One arginine stands out on our target, the 2'-5' RNA ligase from Adhaeribacter: the starting 76-residue minibinder surrounds it with acidic and other polar groups. Elsewhere, a binder strand pairs with a target strand, while a helix and the tail rest against the target's surface. Every structure and binding effect we discuss is computed, and none is measured.

The target sequence: MYNPKCINAYVAVYLLVISPSSSVKNVVLRLRAKLGNKIGIYPARYSQPHITILSVVIDDSLEHKLFNSLRKIIAQESPISMTAHGIECFPSNKTIYVGIRETNLFSTLSKNIWRSPFVSGLPKEFKTSSYVPHLTIGRSLNYNFDSAQNCFKEYSYEESFMADSALY

The starting binder: MSDSETEPGAALLKIRIRPLPSSDSSESAEERRRRLQRRLAEIAKENNGDVEASDFESLGGYIVEPDDERLRLSFR

A model of the two together, with the target as the first chain:
Amino acid sequence: MYNPKCINAYVAVYLLVISPSSSVKNVVLRLRAKLGNKIGIYPARYSQPHITILSVVIDDSLEHKLFNSLRKIIAQESPISMTAHGIECFPSNKTIYVGIRETNLFSTLSKNIWRSPFVSGLPKEFKTSSYVPHLTIGRSLNYNFDSAQNCFKEYSYEESFMADSALY
Amino acid sequence: MSDSETEPGAALLKIRIRPLPSSDSSESAEERRRRLQRRLAEIAKENNGDVEASDFESLGGYIVEPDDERLRLSFR
């Protein structure tokens, strides 16, 4: 009998996200490429665009419980129509993003998930909710933040999608 | 045309971190796991939950595995 993890346990970070349409993803990727041409390679440059609802840090042995709890909550929610709109920022953490109009619906969904049995039972230090939906272009930009804002100062964009299934 | 293979929706993403095999420590496996969990949580909080594998690469003595799992969550 062999147990390869008896000495060392894994910890994982899990993100519950909304994946946007391929069209919206491609716009975000083009905006990131534009920023990268101006400031060079930066951390979020090549990641998959998504809208984060919740992040948790737990032992990966709890993955099954987390997934089943989240699956049940999401299955109780109606699909959400979302509209990607414009360029916005969070000055406090030097983040630039494509905004989402449906802030009230998103916040309600996020609160429902936060209050669910498994998630509500996690210590607060190991979970973070997002209540302002966004598609990150760049984060923690530090001294590049002003340049990044100027890069998108006149950019106008709007596109809708229906969030009713995950990427496969 | 109805050829789109990708649909928008809810998904669960995973970033796995595991310790490197290393010389011994007086710390138990459970103590190491709790310390790692707390450190990862600090990094996640610093980034308001908006994290990816590269945010954890500064951890000494650990391997950050790329997110290679994607689980679909269906709405009603």
């Amino acid at each position: 009998m062999y147990n390869p993890k008896c000495i060392n346990a894994y910890v994982a970070v899990y993100l519950l996200v909304i994946s946007p349409s391929s069209s919206v993803k491609n716009v975000v990727l083009r905006l990131r490429a534009k920023l990268g041409n101006k400031i060079g390679i930066y951390p979020a440059r090549y990641s998959q665009p998504h809208i984060t609802i919740l992040s948790v840090v737990i032992d990966d042995s709890l993955e099954h419980k987390l997934f089943n709890s989240l699956r049940k909550i999401i299955a109780q929610e109606s699909p959400i129509s979302m509209t990607a709109h414009g360029i916005e920022c969070f000055p406090s953490n030097k983040t630039i993003y494509v905004g989402i109009r449906e802030t009230n619906l998103f916040s309600t969904l996020s609160k429902n998930i936060w209050r669910s049995p498994f998630v509500s039972g996690l210590p607060k230090e190991f979970k973070t909710s997002s209540y302002v939906p966004h598609l990150t272009i760049g984060r923690s930009l530090n001294y590049n933040f002003d340049s990044a804002q100027n890069c998108f100062k006149e950019y106008s964009y709007e596109e809708s999608f229906m969030a009713d299934s995950a990427l496969y | 045309m109805s050829d789109s293979e990708t649909e928008p929706g809810a998904a669960l993403l995973k970033i796995r971190i595991r310790p490197l095999p290393s010389s011994d420590s007086s710390e138990s496996a459970e103590e190491r796991r709790r310390r790692l969990q707390r450190r990862l949580a600090e990094i996640a909080k610093e980034n308001n939950g908006d994290v990816e594998a590269s945010d954890f690469e500064s951890l000494g003595g650990y391997i950050v595995e790329p997110d290679d799992e994607r689980l679909r969550l269906s709405f009603r």

Each round makes replacements in the baseline, the best binder so far.

## Round 1: Just past the strand

Does Arg16→Met damage binding? It doesn't; predicted binding is stable. Both side chains lie against the target's Tyr10 from this loop position, suggesting that a long carbon stem serves with or without a charge. We keep arginine.

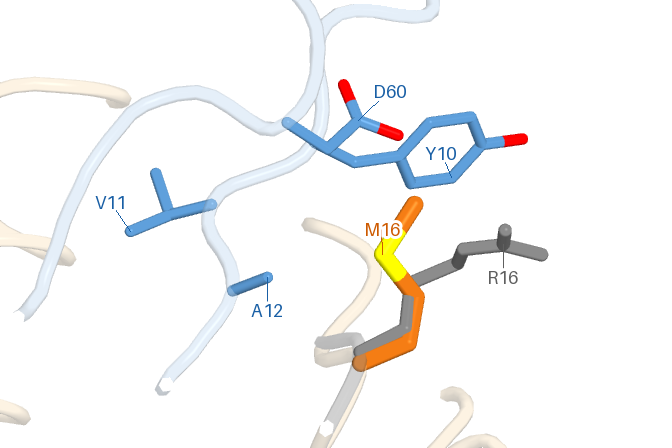
Arg16→Met is shown with the old side chain gray, the new one orange, and target residues Tyr10, Val11, Ala12 and Asp60 blue. The close-ups each come from a single predicted structure, whose polar contacts are dashed; only those that persist from model to model count as bonds in the text.

## Round 2: Loops and helix

How do Glu7→Arg, Ile17→Val, Arg33→Lys and Leu71→Arg affect the binder? In the prediction, it probably outperforms the baseline.

On the second helix, Lys33 preserves the salt bridge to the target's Asp59 and now also packs against that residue. The binder's Arg38 gains contact with the target's Phe126. In the loops, Arg7, Val17 and Arg71 only graze the target, giving up a backbone hydrogen bond from position 17 to its Val11 and packing from position 71 on its Phe67. No single replacement can take the credit, and all four carry forward.

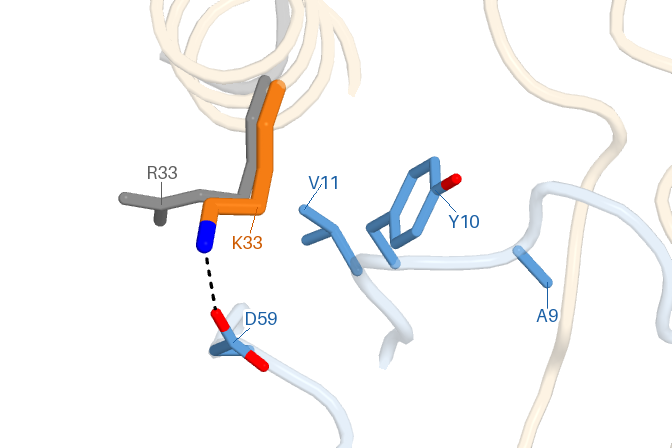
Arg33→Lys is shown beside target residues Tyr10, Val11 and Asp59.

## Round 3: A ring in a loop

Does Ser54→Tyr compromise binding? Yes, the prediction says it does. Serine touches the target's Pro43, and tyrosine reaches Ile41 as well. Yet despite some gains elsewhere, the binder's Arg16 loses its salt bridge to target Asp60, and its Gln37 loses a hydrogen bond to target Val57. Accommodating the ring may disturb the wider fit. Serine stays.

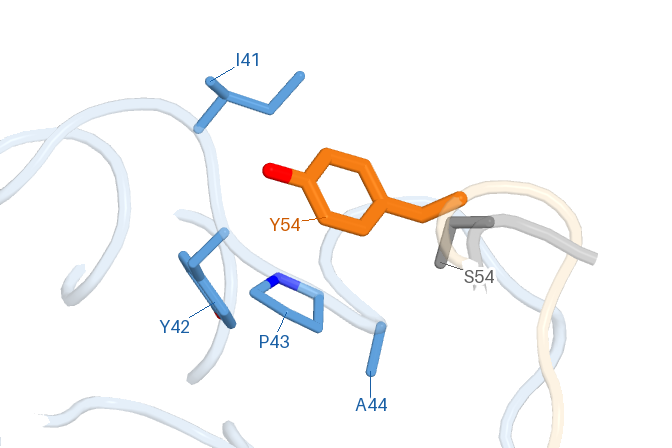
Ser54→Tyr appears with target residues Ile41, Tyr42, Pro43 and Ala44.

## Round 4: Moving a branch

Imagine changing the baseline only by Leu12→Ile: how would affinity compare? Predicted affinity is roughly unchanged. From the strand, leucine nestles among the target's Tyr14, Leu16, Leu66 and Phe67; isoleucine meets Tyr14, Phe67 and Leu70. This hydrophobic patch seems to accept either shape. We keep leucine.

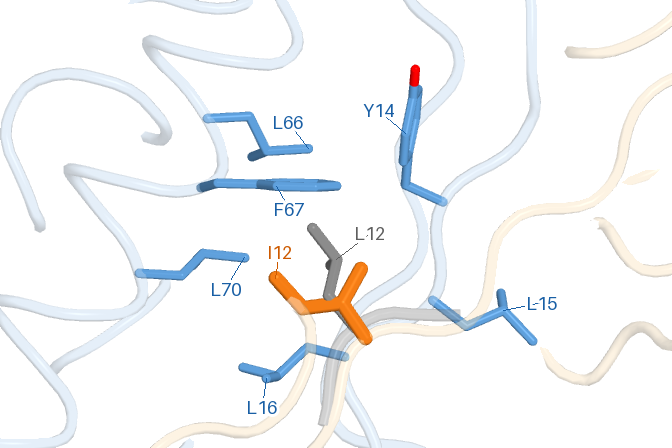
Leu12→Ile sits among target residues Tyr14, Leu16, Leu66, Phe67 and Leu70.

## Round 5: Strand, loop and tail

What affinity change is expected from Ala11→Val, Pro19→Thr, Leu73→Gly and Arg76→Phe? None to speak of.

Val11 keeps its backbone hydrogen bond to the target's Val17, as Phe76 does with the target's Ala75 and Glu77; such bonds need no particular side chain. Gly73 surrenders leucine's packing on a target helix but bonds to the backbone of target Ala166, and Thr19 adds a backbone bond to target Ala9. Gains may offset losses. The baseline stands.

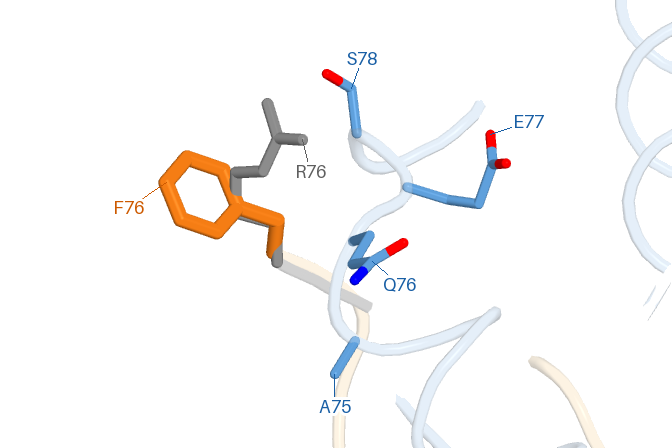
Arg76→Phe is drawn with target residues Ala75, Gln76, Glu77 and Ser78.

## Round 6: Reversing a charge

Does Arg7→Glu, restoring the original residue, damage binding? It doesn't; computed binding holds steady. Arginine in this loop only brushes the target's Ser19, while glutamate rests on its Ser165. So position 7 probably contributes little to the gain in round 2. Arg7 remains.

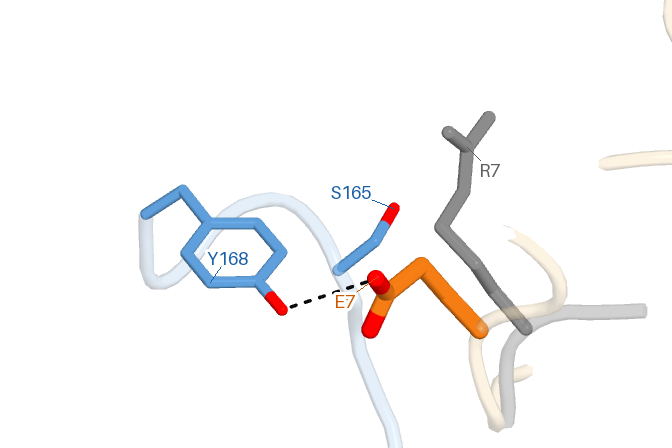
Arg7→Glu appears near target residues Ser165 and Tyr168.

## Round 7: Removing a side chain

How does Asn48→Gly affect the binder? As modelled, it probably matches the baseline. This loop asparagine hardly meets the target's Asn93 and Thr128, and glycine still skims Thr128, so there seems little to lose. We retain asparagine.

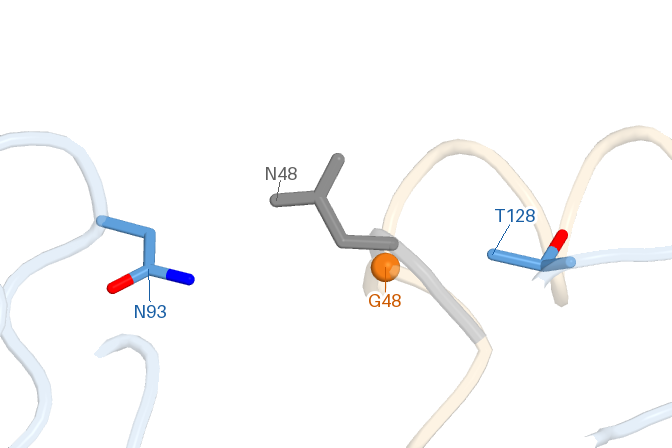
Asn48→Gly is shown with target residues Asn93 and Thr128.

## Round 8: Aromatics on strand and helix

Do Glu5→Asn, Ala10→Tyr, Lys14→Val and Gln37→Phe compromise binding? Yes, predicted binding suffers.

Position 5 remains peripheral. Tyr10 reaches much further than alanine, to target residues including Ile53 and Leu109, and Phe37 adds packing on the target's Ile58 and Asp59. But Val14 cannot make lysine's salt bridges to the target's Asp60 and Glu63, and Phe37 lacks glutamine's hydrogen bond to the backbone of target Val57. Those polar losses may outweigh the added packing, though we cannot separate the four effects. None is kept.

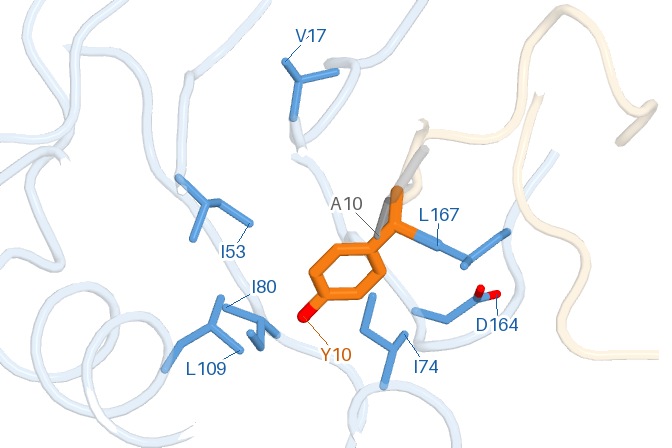
Ala10→Tyr is drawn among target residues including Ile53, Ile74, Leu109 and Leu167.

## Round 9: Size and polarity

Imagine the baseline with Ala10→Asn, Ile15→Thr, Gln37→Trp and Val51→Ala: how would affinity compare? Predicted affinity is far lower.

The binder shifts on the target, and its Pro8 leaves the target's Pro20, Ser21 and Met162. On the strand, Asn10 loses alanine's light contacts, while Thr15 keeps its backbone bond to target Val13. Trp37 packs more widely and still bonds to target Val57; in the loop, Ala51 makes only glancing contact, as valine does. Helix bulk or a more polar strand might cause the shift, but neither is isolated. We discard the set.

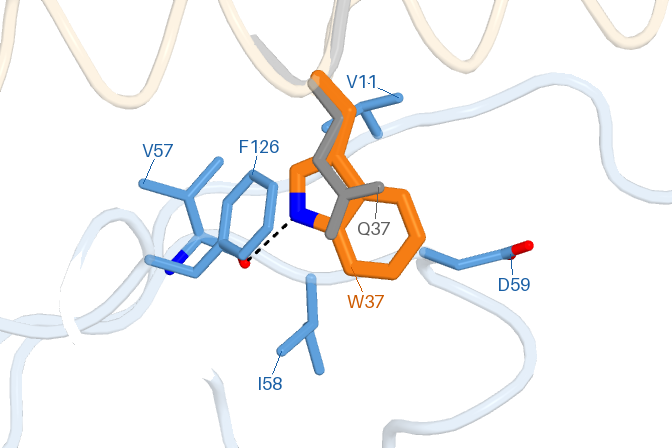
Gln37→Trp appears with target residues Val11, Val57, Ile58, Asp59 and Phe126.

## Round 10: Redistributing charge

What affinity change is expected from Glu5→Arg, Ala11→Gly, Lys33→Thr and Arg70→Gln? Essentially none. Positions 5 and 70 have little or no target contact either way, and Gly11 preserves strand pairing with target Val17. Thr33 loses the salt bridge to target Asp59, so that bridge looks dispensable, at least in this combination. The baseline is unchanged.

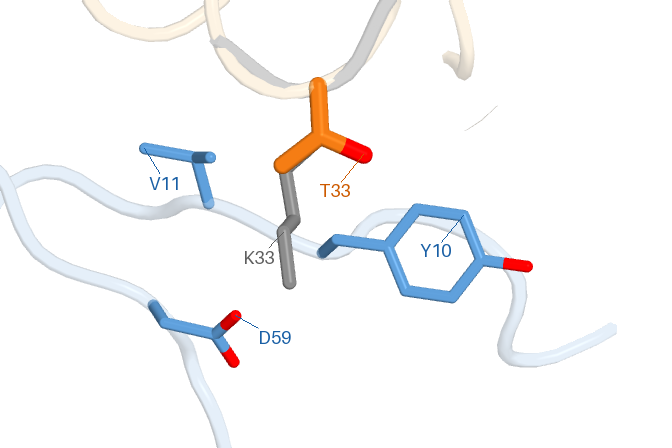
Lys33→Thr is shown beside target residues Tyr10, Val11 and Asp59.

## Round 11: The acidic loop

Do Pro19→Ala, Glu52→Arg, Asp55→Phe and Phe56→Leu damage binding? They do; predicted binding suffers greatly.

Glu52 hydrogen-bonds to the target's Ser47, and Asp55 forms a salt bridge with the target's Arg139, the arginine we began with. Their replacements trade these for packing on target Leu15 and Val13, respectively. Leu56 loses phenylalanine's contact with that valine, and Ala19 loosens from target Ala9. Removing acids and adding a positive charge near an arginine plausibly costs much, though the replacements are tested only together. None carries forward.

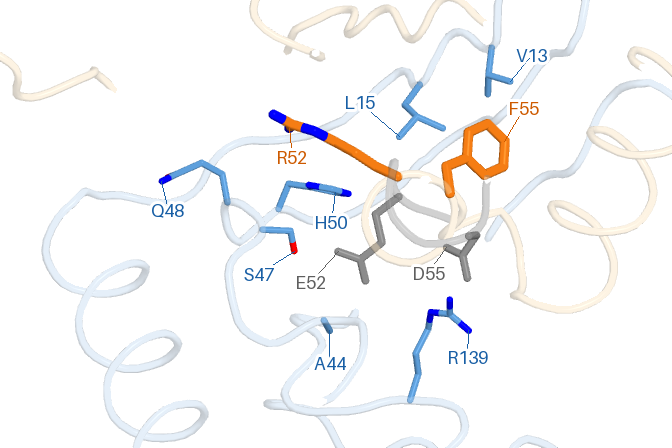
Glu52→Arg and Asp55→Phe are drawn with target residues including Val13, Leu15, Ser47 and Arg139.

## Round 12: Glycine, lysine and aspartates

How do Gly9→Asn, Lys33→Asn, Asp50→Tyr and Asp55→Glu affect the binder? By prediction, it probably underperforms the baseline.

Asn9 touches target Ser165 but loses glycine's strand bond to target Ser19. In the loop, Tyr50 leans on the target's His134 without aspartate's hydrogen bonds to His134 and Thr136. These seem the likelier costs, since Glu55 keeps the bridge to target Arg139, and the bridge that Asn33 forfeits looks dispensable in round 10. We keep the baseline.

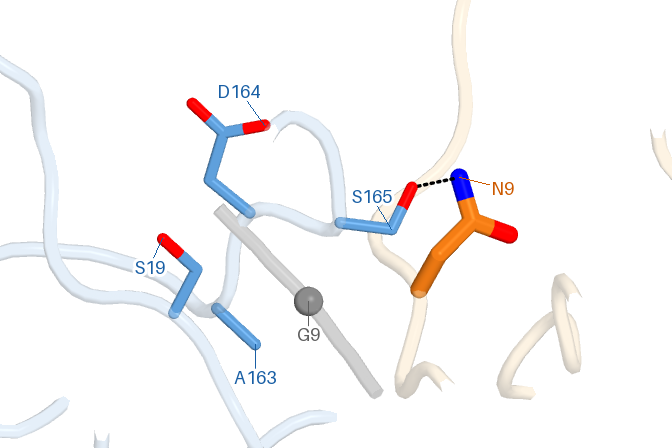
Gly9→Asn appears with target residues Ser19, Ala163, Asp164 and Ser165.

## Round 13: Helix end and tail

Do Lys45→Arg, Asn47→Asp, Leu73→Met and Ser74→Ala compromise binding? Yes, modelled binding is weaker.

Lys45 hydrogen-bonds to the target's Thr128 and the backbone of its Lys124 and Lys127; arginine, despite the same charge, finds no lasting contact. Asp47 loses asparagine's bond to target Arg139. In the tail, Met73 retains leucine's partners and adds target Leu16, while position 74 stays marginal. That points tentatively to the helix end, where geometry may matter more than charge. We adopt none of them.

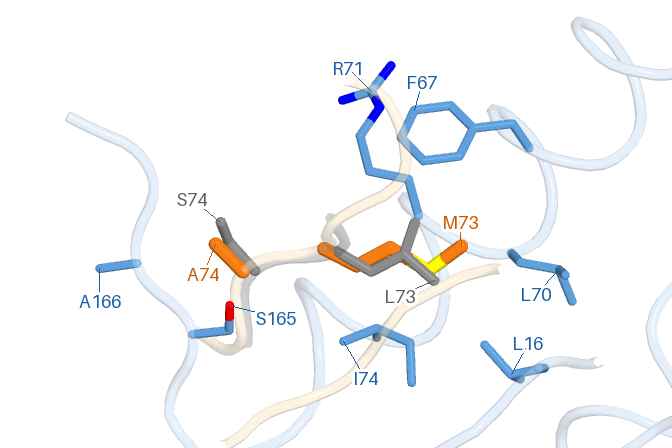
Leu73→Met and Ser74→Ala are shown with target residues including Leu16, Phe67, Leu70 and Ile74.

## Round 14: A loop proline

Imagine only Pro19→Glu: how would affinity compare? It is predicted to be comparable. Contact moves from the target's Ala9 to its Asn8, apparently an even exchange. Proline stays.

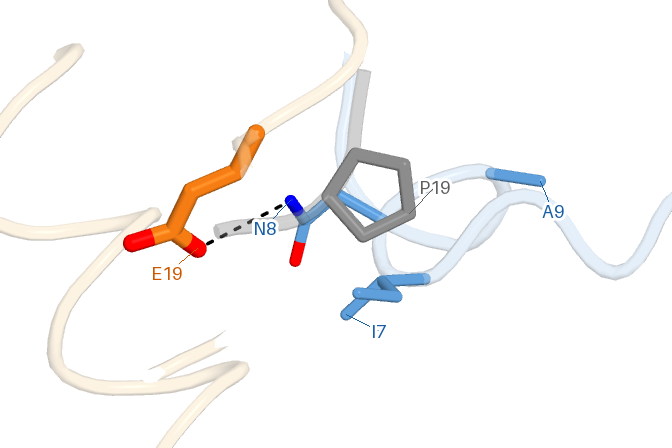
Pro19→Glu is drawn beside target residues Ile7, Asn8 and Ala9.

## Round 15: A shorter acid

What affinity change is expected from Glu65→Asp? An increase. Neither loop residue holds a steady contact with the target, and the binder's Pro8 loses a backbone bond to target Asp164, so the contacts do not explain the gain. Asp65 is kept.

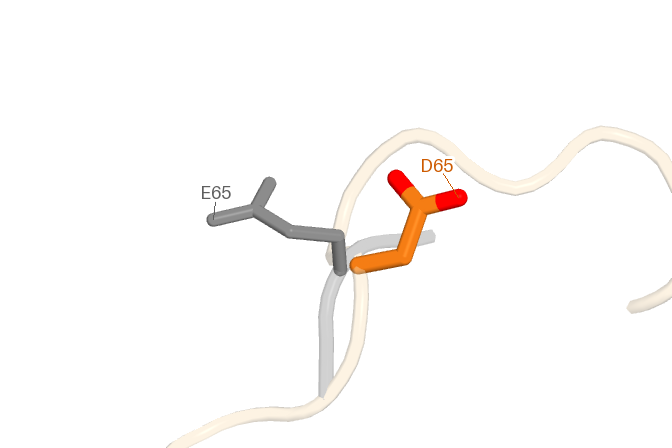
Glu65→Asp is shown with no target residue close enough to draw.

## What does this target want?

The best design overall comes from round 15 and is predicted to bind better than the start. It carries Glu7→Arg, Ile17→Val, Arg33→Lys, Glu65→Asp and Leu71→Arg.

Its sequence: MSDSETRPGAALLKIRVRPLPSSDSSESAEERKRRLQRRLAEIAKENNGDVEASDFESLGGYIVDPDDERRRLSFR

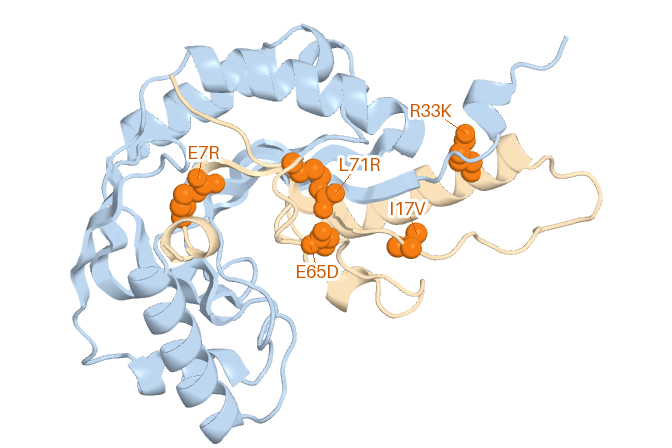
The final complex shows the target in pale blue and the binder in pale orange, with side chains that differ from the start as orange spheres.

The predictions favor a binder strand whose Gly9, Ala11, Leu13 and Ile15 pair with the target's backbone, with leucine or isoleucine at 12 facing the hydrophobic patch and Lys14 meeting the target's Asp60 and Glu63. On the helix, the best design sets Leu36 and Leu40 against target valines, and uses Gln37 and Lys45 to donate hydrogen bonds to the target's backbone. In the tail, Leu73 and Phe75 pack around target Ile74, although glycine at 73 is tolerated in one combination.

Around the target's Arg139, the predictions favor polar binder residues: Asn47 and acids at 50, 52 and 55. They disfavor tyrosine at 54 and, judging from grouped replacements, trading hydrogen bonds or salt bridges for aromatic bulk, or assuming that arginine can stand in for Lys45. Binder positions 7, 16, 19 and 48 appear to leave more freedom.